User: This antibody Fv covers a helical face of its target, dynein light chain Tctex-type 1.

Target: MEEFNSGDEVGFSPDDASNAVKECIEGVIGGVDYSQNKVNQWTASIVEHSLTQLVKQGKAFKYIVNCAIMQKSGAGLHTANSCYWDTTTDGSCTVRWENRTMYCVVSVFAVAL

Starting binder: VH: QVQLQESGPGLVKPSETLSLTCTVSGFSLSDYYLHWVRQAPGKGLEWLGVIRYGIFDDYNTPFTSRLTISVDTSKNQFSLKLSSVTAADTAVYYCARSRSLEEPHWGQGTLVTVSS VL: EIVLTQSPDFQSVTPKEKVTITCRASQSVIDFLHWYQQKPDQSPKLLIKHASTLVSGIPSRFSGSGSGTDFTLTINSLEAEDAATYYCQQDIVLQWTFGQGTKLEIK

A model of the two together, with the target as the first chain:
């Protein structure tokens, strides 16, 4: 298997992407409790800022970012992803985050251009 | 070419409702975050609120009880209504659009004076 | 709410001098901090995005630095046309906030 992006740009790094996404989640909701009035705005902010940081890491990708926030109420939150793509060039990561009052799950998909 | 232009009455009486419209061209309103910002004479910039059509809106805390932002996609417009105005609401009002990785675009602003 | 505090509020400056304006955020905004210039009767004009990226068409005498909570706008040889009010702005959340502004005047 050969990398198609060798010598042009850095390939997708799940660890670097996860760290950037974690920082975005903390920046938006790290200091707050769940709020019905604000959760839609928070979800949007996390997605937009995650996209911005991901593009700074590598511009050779199309990115898809999904963010879900769920209030802790005793119900479980389960997610799954599956991709049919080129595993040598494409990649993904999922960040699972929580505080006392809510869960946040962010999935990133990077598809090489 | 992206353009945003504010329009509305330049003078509003105290206790009445201030209504402004931002007419856009060059983009779809449903694809962007749509903002209102104002600036009182000699003062700084004050963010009023944002709408993402069909998804959510959010308002600056002092304005939550008297501010409404709405979108009319058929007219390529989004609007601001601010009820129960006083002289403190005298300002230049700007509309703006934003989205990640794109520089925001601002309208040229419209002055609204609240006076008897 | 994320509060942005600029310093100084006002500065009278001789042409060709270096000008430094600071912005401090009440919590980390990462690099989601932007700088605007506003001249009388005009809408704000974006100069620097994401703390340090110069916007296309802005003179290279403008630069920005910082991350987290402490940010700086620098004008490296002030021109007469740079007399304006400068604002920092954060958008780490969609509830934007602006610094109180720094007015620059020419001596």
């Amino acid at each position: 298997m050969e990398e198609f992006n060798s010598g042009d740009e850095v390939g997708f790094s799940p660890d670097d992407a996860s760290n950037a996404v974690k920082e975005c989640i903390e920046g938006v909701i790290g200091g707050v409790d769940y709020s019905q009035n604000k959760v839609n705005q928070w979800t949007a902010s996390i997605v937009e800022h995650s996209l911005t940081q991901l593009v700074k890491q590598g511009k050779a990708f199309k990115y898809i970012v999904n963010c879900a926030i769920m209030q802790k109420s005793g119900a479980g939150l389960h997610t799954a992803n599956s991709c049919y793509w080129d595993t040598t060039t494409d990649g993904s990561c999922t960040v699972r985050w929580e505080n006392r009052t809510m869960y946040c799950v962010v999935s990133v998909f990077a598809v090489a251009l | 070419q992206v353009q945003l232009q504010e329009s509305g009455p330049g003078l509003v009486k105290p206790s009445e409702t201030l209504s402004l419209t931002c007419t856009v061209s060059g983009f779809s309103l449903s694809d962007y975050y749509l903002h209102w910002v104002r600036q009182a004479p000699g003062k700084g910039l004050e963010w009023l609120g944002v709408i993402r059509y069909g998804i959510f809106d959010d308002y600056n805390t002092p304005f939550t009880s008297r501010l409404t932002i709405s979108v009319d996609t058929s007219k390529n417009q989004f609007s601001l209504k601010l009820s129960s105005v006083t002289a403190a609401d005298t300002a230049v009002y700007y509309c703006a659009r934003s989205r990640s990785l794109e520089e925001p675009h601002w309208g040229q602003g419209t002055l609204v004076t609240v006076s008897s | 709410e994320i509060v942005l505090t600029q310093s100084p509020d006002f500065q009278s400056v001789t042409p060709k001098e270096k000008v430094t304006i600071t912005c401090r955020a009440s919590q980390s905004v990462i690099d989601f901090l932007h700088w605007y210039q506003q001249k009388p009767d005009q809408s704000p004009k974006l100069l620097i995005k994401h703390a340090s990226t110069l916007v296309s068409g802005i003179p290279s005498r403008f630069s920005g630095s910082g991350s987290g909570t402490d940010f700086t706008l620098t004008i490296n040889s002030l021109e007469a046309e740079d007399a304006a009010t400068y604002y920092c702005q954060q958008d780490i959340v969609l509830q934007w906030t602006f610094g109180q502004g720094t007015k620059l005047e020419i001596k």

How should I read the swaps?

Reply: All structures and outcomes here are computed, with no experimental confirmation. Each design is compared with the parent, the best so far, and only improvements carry forward. Numbering is sequential along each chain, and heavy-chain and light-chain always mean the antibody.

User: Is heavy-chain Y33->W worth pursuing for binding?

Reply: No, it is predicted to bind worse. In CDR-H1, tryptophan keeps tyrosine's contact with target A44 and hydrogen bond to E48, but stops packing against E48. Heavy-chain R52 gains a salt bridge to that glutamate, while light-chain H50 leaves target T52.

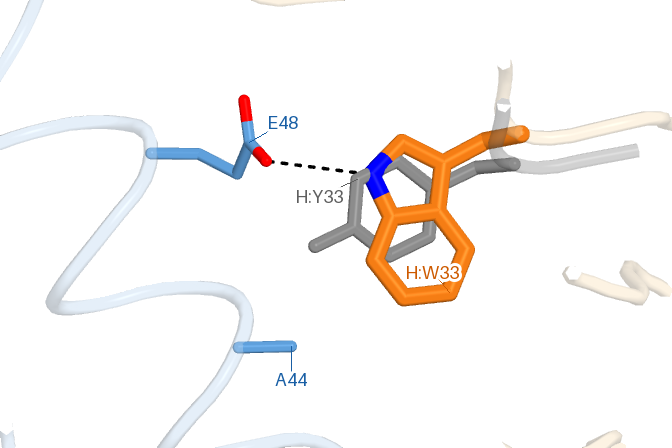
Heavy-chain Y33->W, old side chain gray and new orange, with target A44 and E48 in blue. In every panel, a dashed line is a polar contact in that particular model; the discussion ignores those that don't recur across predictions.

User: Weaker or stronger with heavy-chain F56->Y?

Reply: Weaker, by prediction. This CDR-H2 ring still lies against target N40 and Q41 but loses A44, as does heavy-chain Y33. The added hydroxyl may shift how the ring sits.

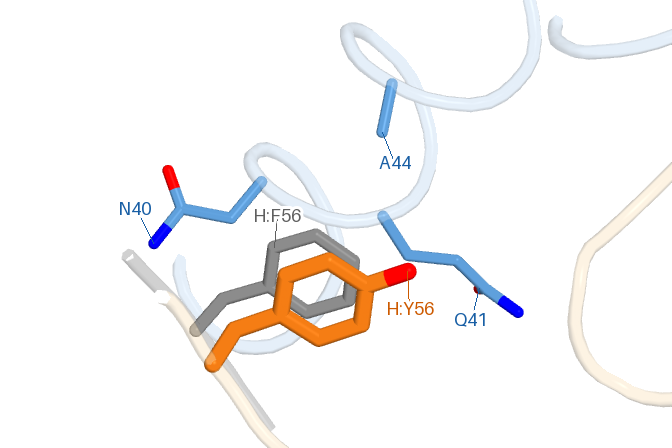
Heavy-chain F56->Y with target N40, Q41 and A44.

User: What is the net effect of light-chain V93->S?

Reply: None on predicted binding. In CDR-L3, valine rests on target V28, whereas serine only grazes Q41, S45 and H49. Neighbouring light-chain L94 gains packing against target S45, perhaps compensating.

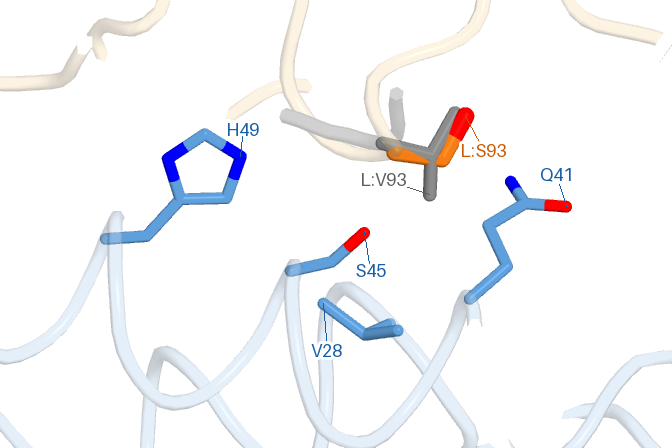
Light-chain V93->S with target V28, Q41, S45 and H49.

User: Is heavy-chain Y33->W with light-chain L94->Q worth pursuing?

Reply: Not for binding, which is predicted to stay level. Tryptophan keeps tyrosine's contacts with target A44 and E48; glutamine keeps Q41 but loses the backbone hydrogen bond to S45. Since tryptophan alone fares worse, glutamine seems to offset its cost.

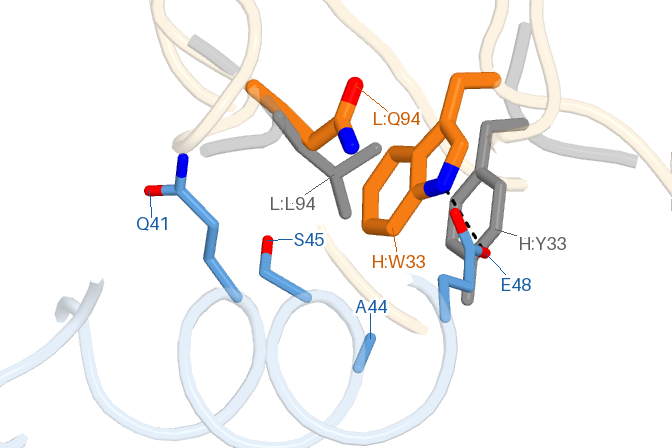
Heavy-chain Y33->W and light-chain L94->Q with target Q41, A44, S45 and E48.

User: Weaker or stronger with light-chain I92->S?

Reply: Weaker, as modelled. The CDR-L3 backbone still hydrogen-bonds to target H49, but isoleucine's packing against G27 and H49 disappears, suggesting this spot needs nonpolar bulk.

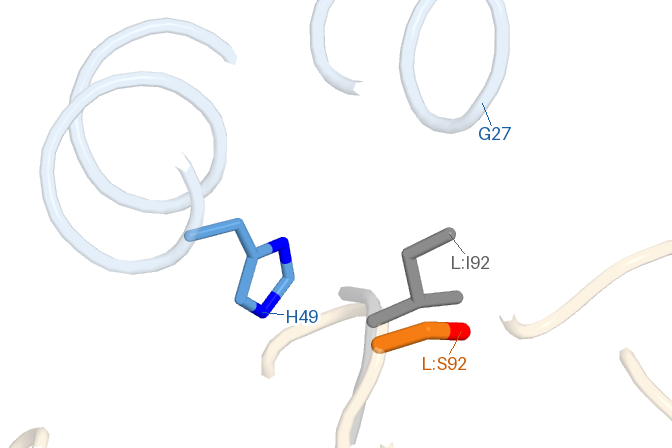
Light-chain I92->S with target G27 and H49.

User: What is the net effect of light-chain D31->R?

Reply: No net effect is predicted. The CDR-L1 aspartate hydrogen-bonds to target Q53 and forms a salt bridge with K56. Arginine gives these up and puts positive charge near that lysine, so the contacts don't explain the tolerance.

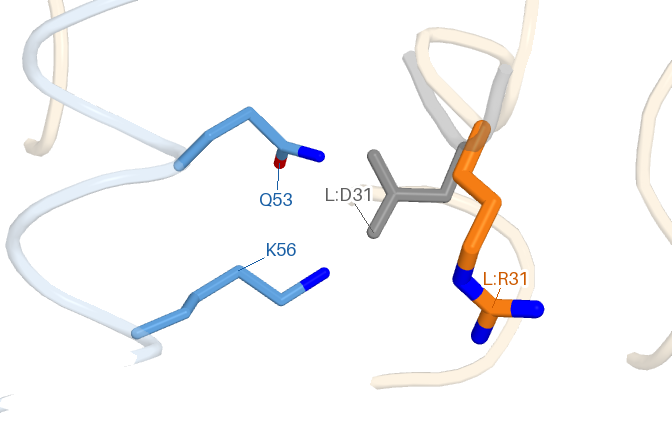
Light-chain D31->R with target Q53 and K56.

User: Is heavy-chain D58->H with heavy-chain R99->Y worth pursuing?

Reply: No, predicted binding is far worse. In the parent, D58 in CDR-H2 forms a salt bridge with target K38, and R99 in CDR-H3 skims target E48. The new design cannot be placed reliably, so its contacts are unknown, and neither swap can be singled out.

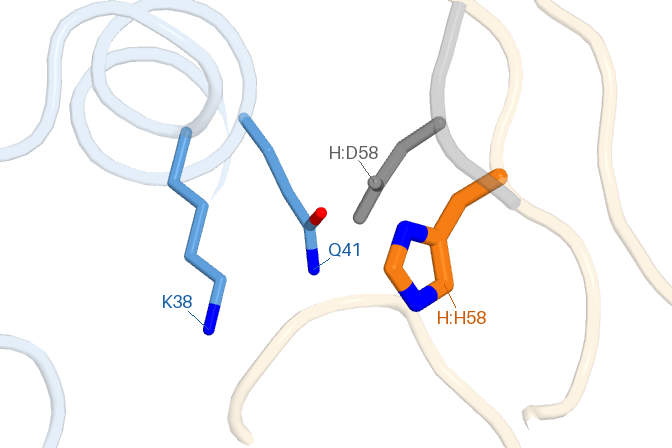
Heavy-chain D58->H with target K38 and Q41.

User: Weaker or stronger with heavy-chain Y33->I?

Reply: Stronger in the prediction, so this becomes the parent. Isoleucine gives up tyrosine's hold on target A44 and E48, hardly reaching the latter. Heavy-chain D58 gains a hydrogen bond to target Q41, and heavy-chain S100 to target T52, though some backbone bonds go. A smaller side chain may let nearby loops settle differently.

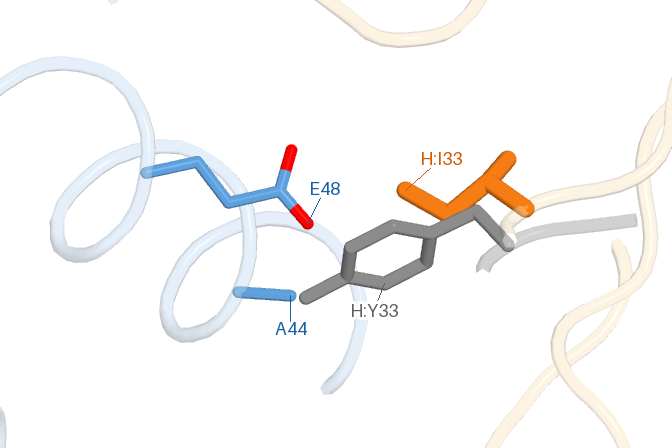
Heavy-chain Y33->I with target A44 and E48.

User: What is the net effect of heavy-chain S100->A on this parent?

Reply: Essentially none is predicted. This CDR-H3 serine hydrogen-bonds to target T52 and the backbone of E48. Alanine loses those bonds but still sits against E48 and bonds to it through its own backbone, so the hydroxyl looks dispensable.

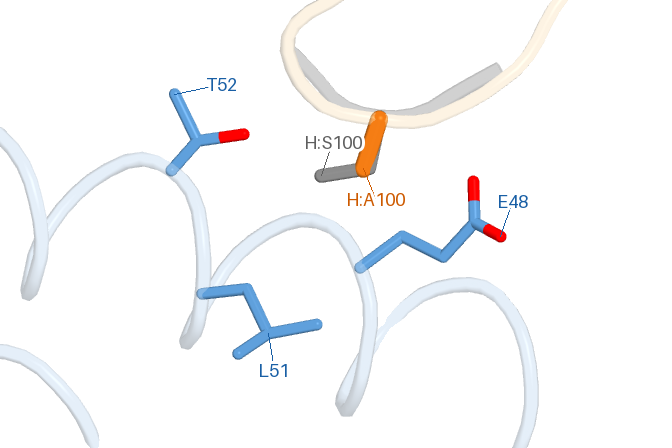
Heavy-chain S100->A with target E48, L51 and T52.

User: Is light-chain I30->V worth pursuing?

Reply: Not for binding; the prediction is about the same. The shorter CDR-L1 side chain keeps target E23 and loses C24, apparently a minor contact.

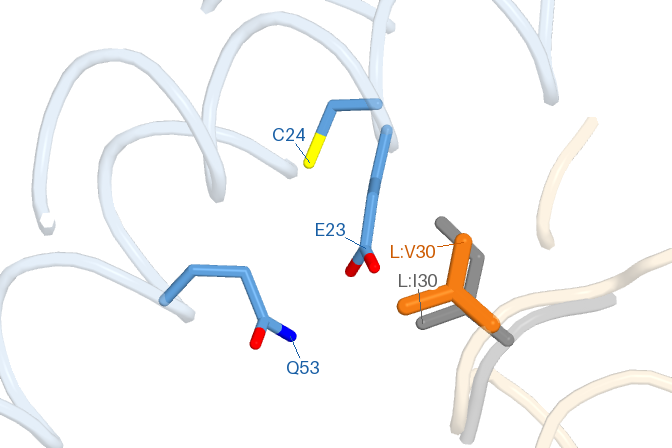
Light-chain I30->V with target E23, C24 and Q53.

User: Weaker or stronger with light-chain F32->I?

Reply: Neither, as computed. The CDR-L1 ring spans target H49, T52 and Q53, while isoleucine reaches only H49. New contacts elsewhere, including heavy-chain I33 against target E48, may balance the loss.

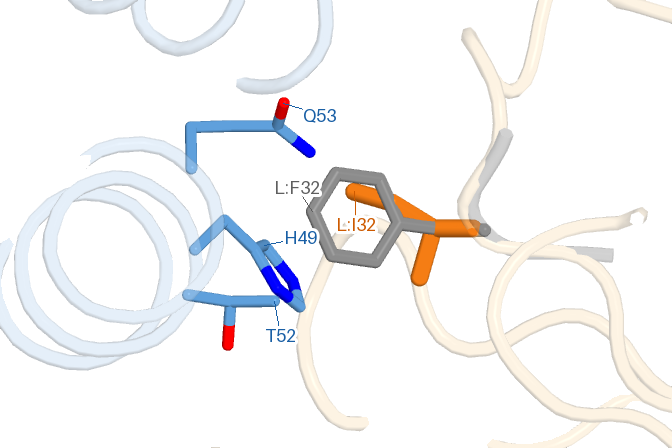
Light-chain F32->I with target H49, T52 and Q53.

User: What is the net effect of heavy-chain S100->V with light-chain D91->S?

Reply: No net change in expected binding. Valine stays against target E48 without serine's hydrogen bonds. Light-chain position 91, in CDR-L3, still bonds to target H49 through its backbone, which may explain its tolerance.

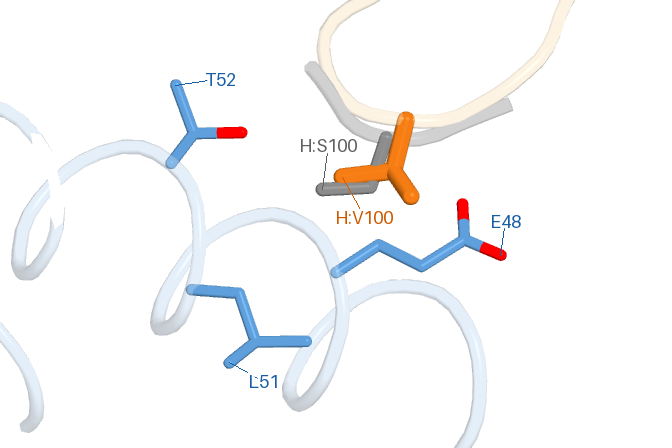
Heavy-chain S100->V with target E48, L51 and T52.

User: Is heavy-chain D58->Y worth pursuing?

Reply: No, it is predicted to bind far worse. Tyrosine lies against target K38 and Q41 but loses the salt bridge to the former and hydrogen bond to the latter. Packing apparently cannot replace that charge pairing.

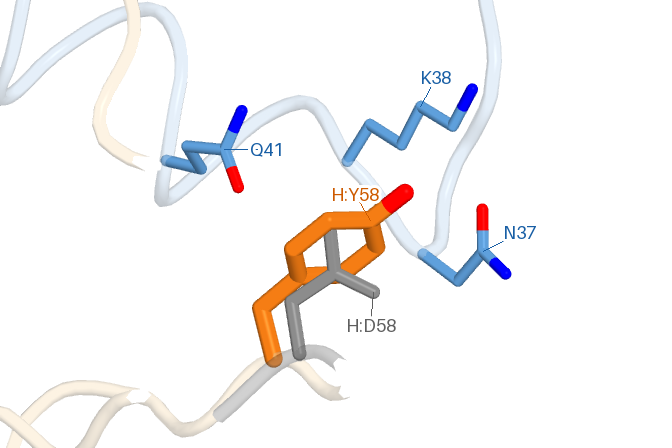
Heavy-chain D58->Y with target N37, K38 and Q41.

User: Weaker or stronger with light-chain L94->I?

Reply: Stronger, by prediction, and it carries forward. Leucine in CDR-L3 presses on target Q41, whereas isoleucine only brushes Q41 and S45. The contacts don't account for the gain.

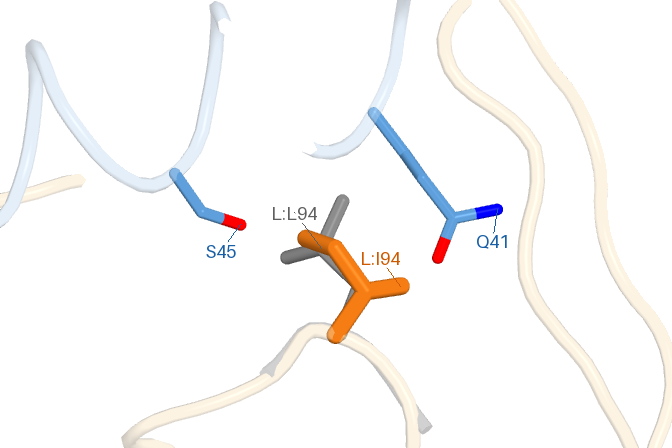
Light-chain L94->I with target Q41 and S45.

User: What is the net effect of heavy-chain S100->A with light-chain I92->L?

Reply: A net gain in predicted binding, so both join the parent. Alanine stays against target E48 while shedding hydrogen bonds to E48 and T52. Leucine keeps target G27 and the backbone bond to H49, but no longer packs against H49. Alanine's neutrality in an earlier parent hints at leucine, but neither swap is isolated here.

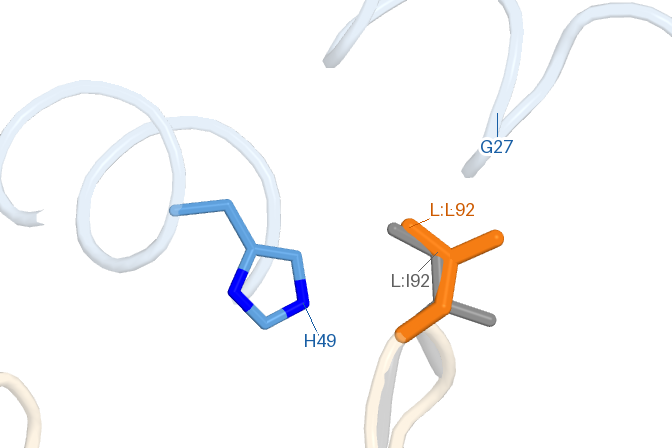
Light-chain I92->L with target G27 and H49.

User: Is light-chain T53->E worth pursuing?

Reply: Not for binding, which is modelled as about unchanged. This CDR-L2 threonine has no consistent target contact, and glutamate only just reaches target K56, probably too loosely for the opposite charges to matter.

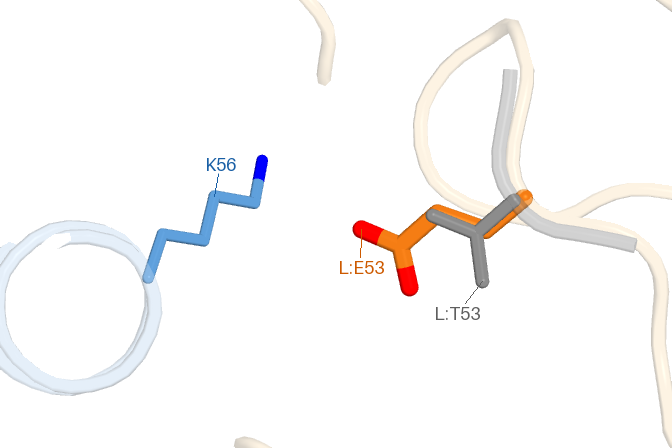
Light-chain T53->E with target K56.

User: Weaker or stronger with light-chain V93->K?

Reply: Stronger, as predicted, making this the parent. Valine by now only skims target G27 and H49, whereas lysine hydrogen-bonds to the backbone of G27 and V28. Its long side chain plausibly reaches carbonyls that serine cannot and valine has no means of bonding to.

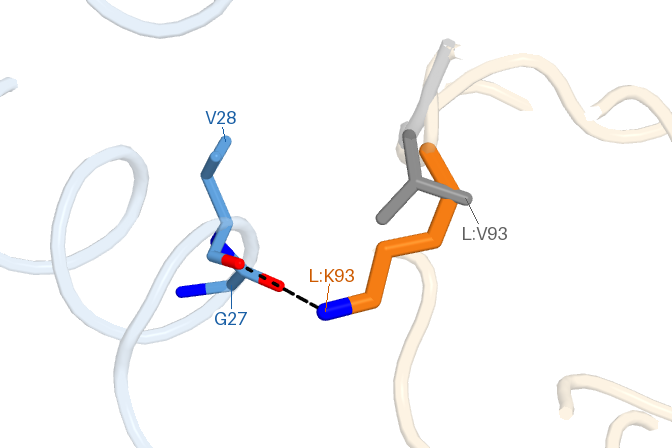
Light-chain V93->K with target G27 and V28.

User: What is the net effect of heavy-chain D58->G with light-chain I94->W?

Reply: A large net loss in predicted binding. Tryptophan extends from target Q41 across A44, S45 and E48, but glycine forfeits the salt bridge to K38, and light-chain K93 loses its bonds to the target backbone. The missing aspartate is a plausible cause, given heavy-chain D58->Y, though tryptophan may contribute.

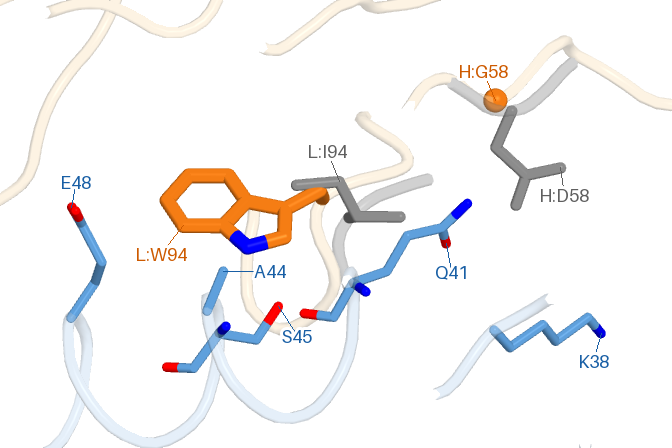
Light-chain I94->W and heavy-chain D58->G with target K38, Q41, A44, S45 and E48.

User: Which design is best overall?

Reply: The one combining heavy-chain Y33->I and S100->A with light-chain I92->L, V93->K and L94->I. It is predicted to bind far better than the start, with a confidently modelled interface.

Final binder: VH: QVQLQESGPGLVKPSETLSLTCTVSGFSLSDYILHWVRQAPGKGLEWLGVIRYGIFDDYNTPFTSRLTISVDTSKNQFSLKLSSVTAADTAVYYCARSRALEEPHWGQGTLVTVSS VL: EIVLTQSPDFQSVTPKEKVTITCRASQSVIDFLHWYQQKPDQSPKLLIKHASTLVSGIPSRFSGSGSGTDFTLTINSLEAEDAATYYCQQDLKIQWTFGQGTKLEIK

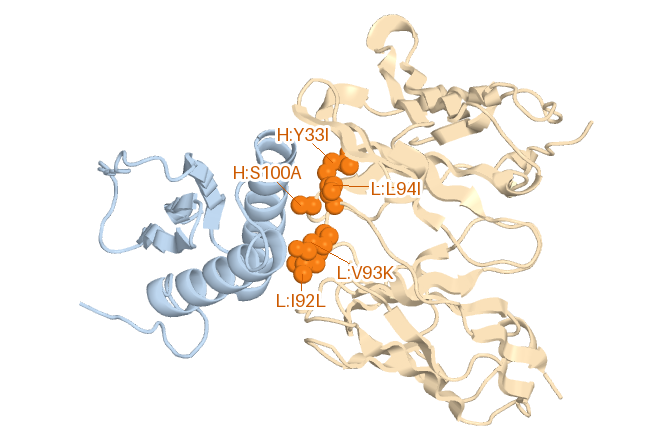
The final complex, target pale blue and binder pale orange, with side chains that differ from the start as orange spheres.

User: What does this target want from a binder?

Reply: The predictions most clearly favor aspartate at heavy-chain 58, facing target K38 and Q41; every design replacing it fares far worse. They also favor phenylalanine at heavy-chain 56 against target N40 and Q41, and isoleucine over tyrosine or tryptophan at heavy-chain 33. Alanine suffices at heavy-chain 100 beside target E48, while heavy-chain L101, never varied, covers target T52 and V55.

In CDR-L3, they favor nonpolar bulk at light-chain 92 over target G27, lysine at light-chain 93 reaching the target backbone, and isoleucine at light-chain 94, with the loop's backbone bonded to target H49. Light-chain 30, 31, 32 and 53 tolerate the swaps tried. The predictions argue against serine at light-chain 92, tyrosine at heavy-chain 56 and, above all, trading the salt bridge with target K38 for more packing.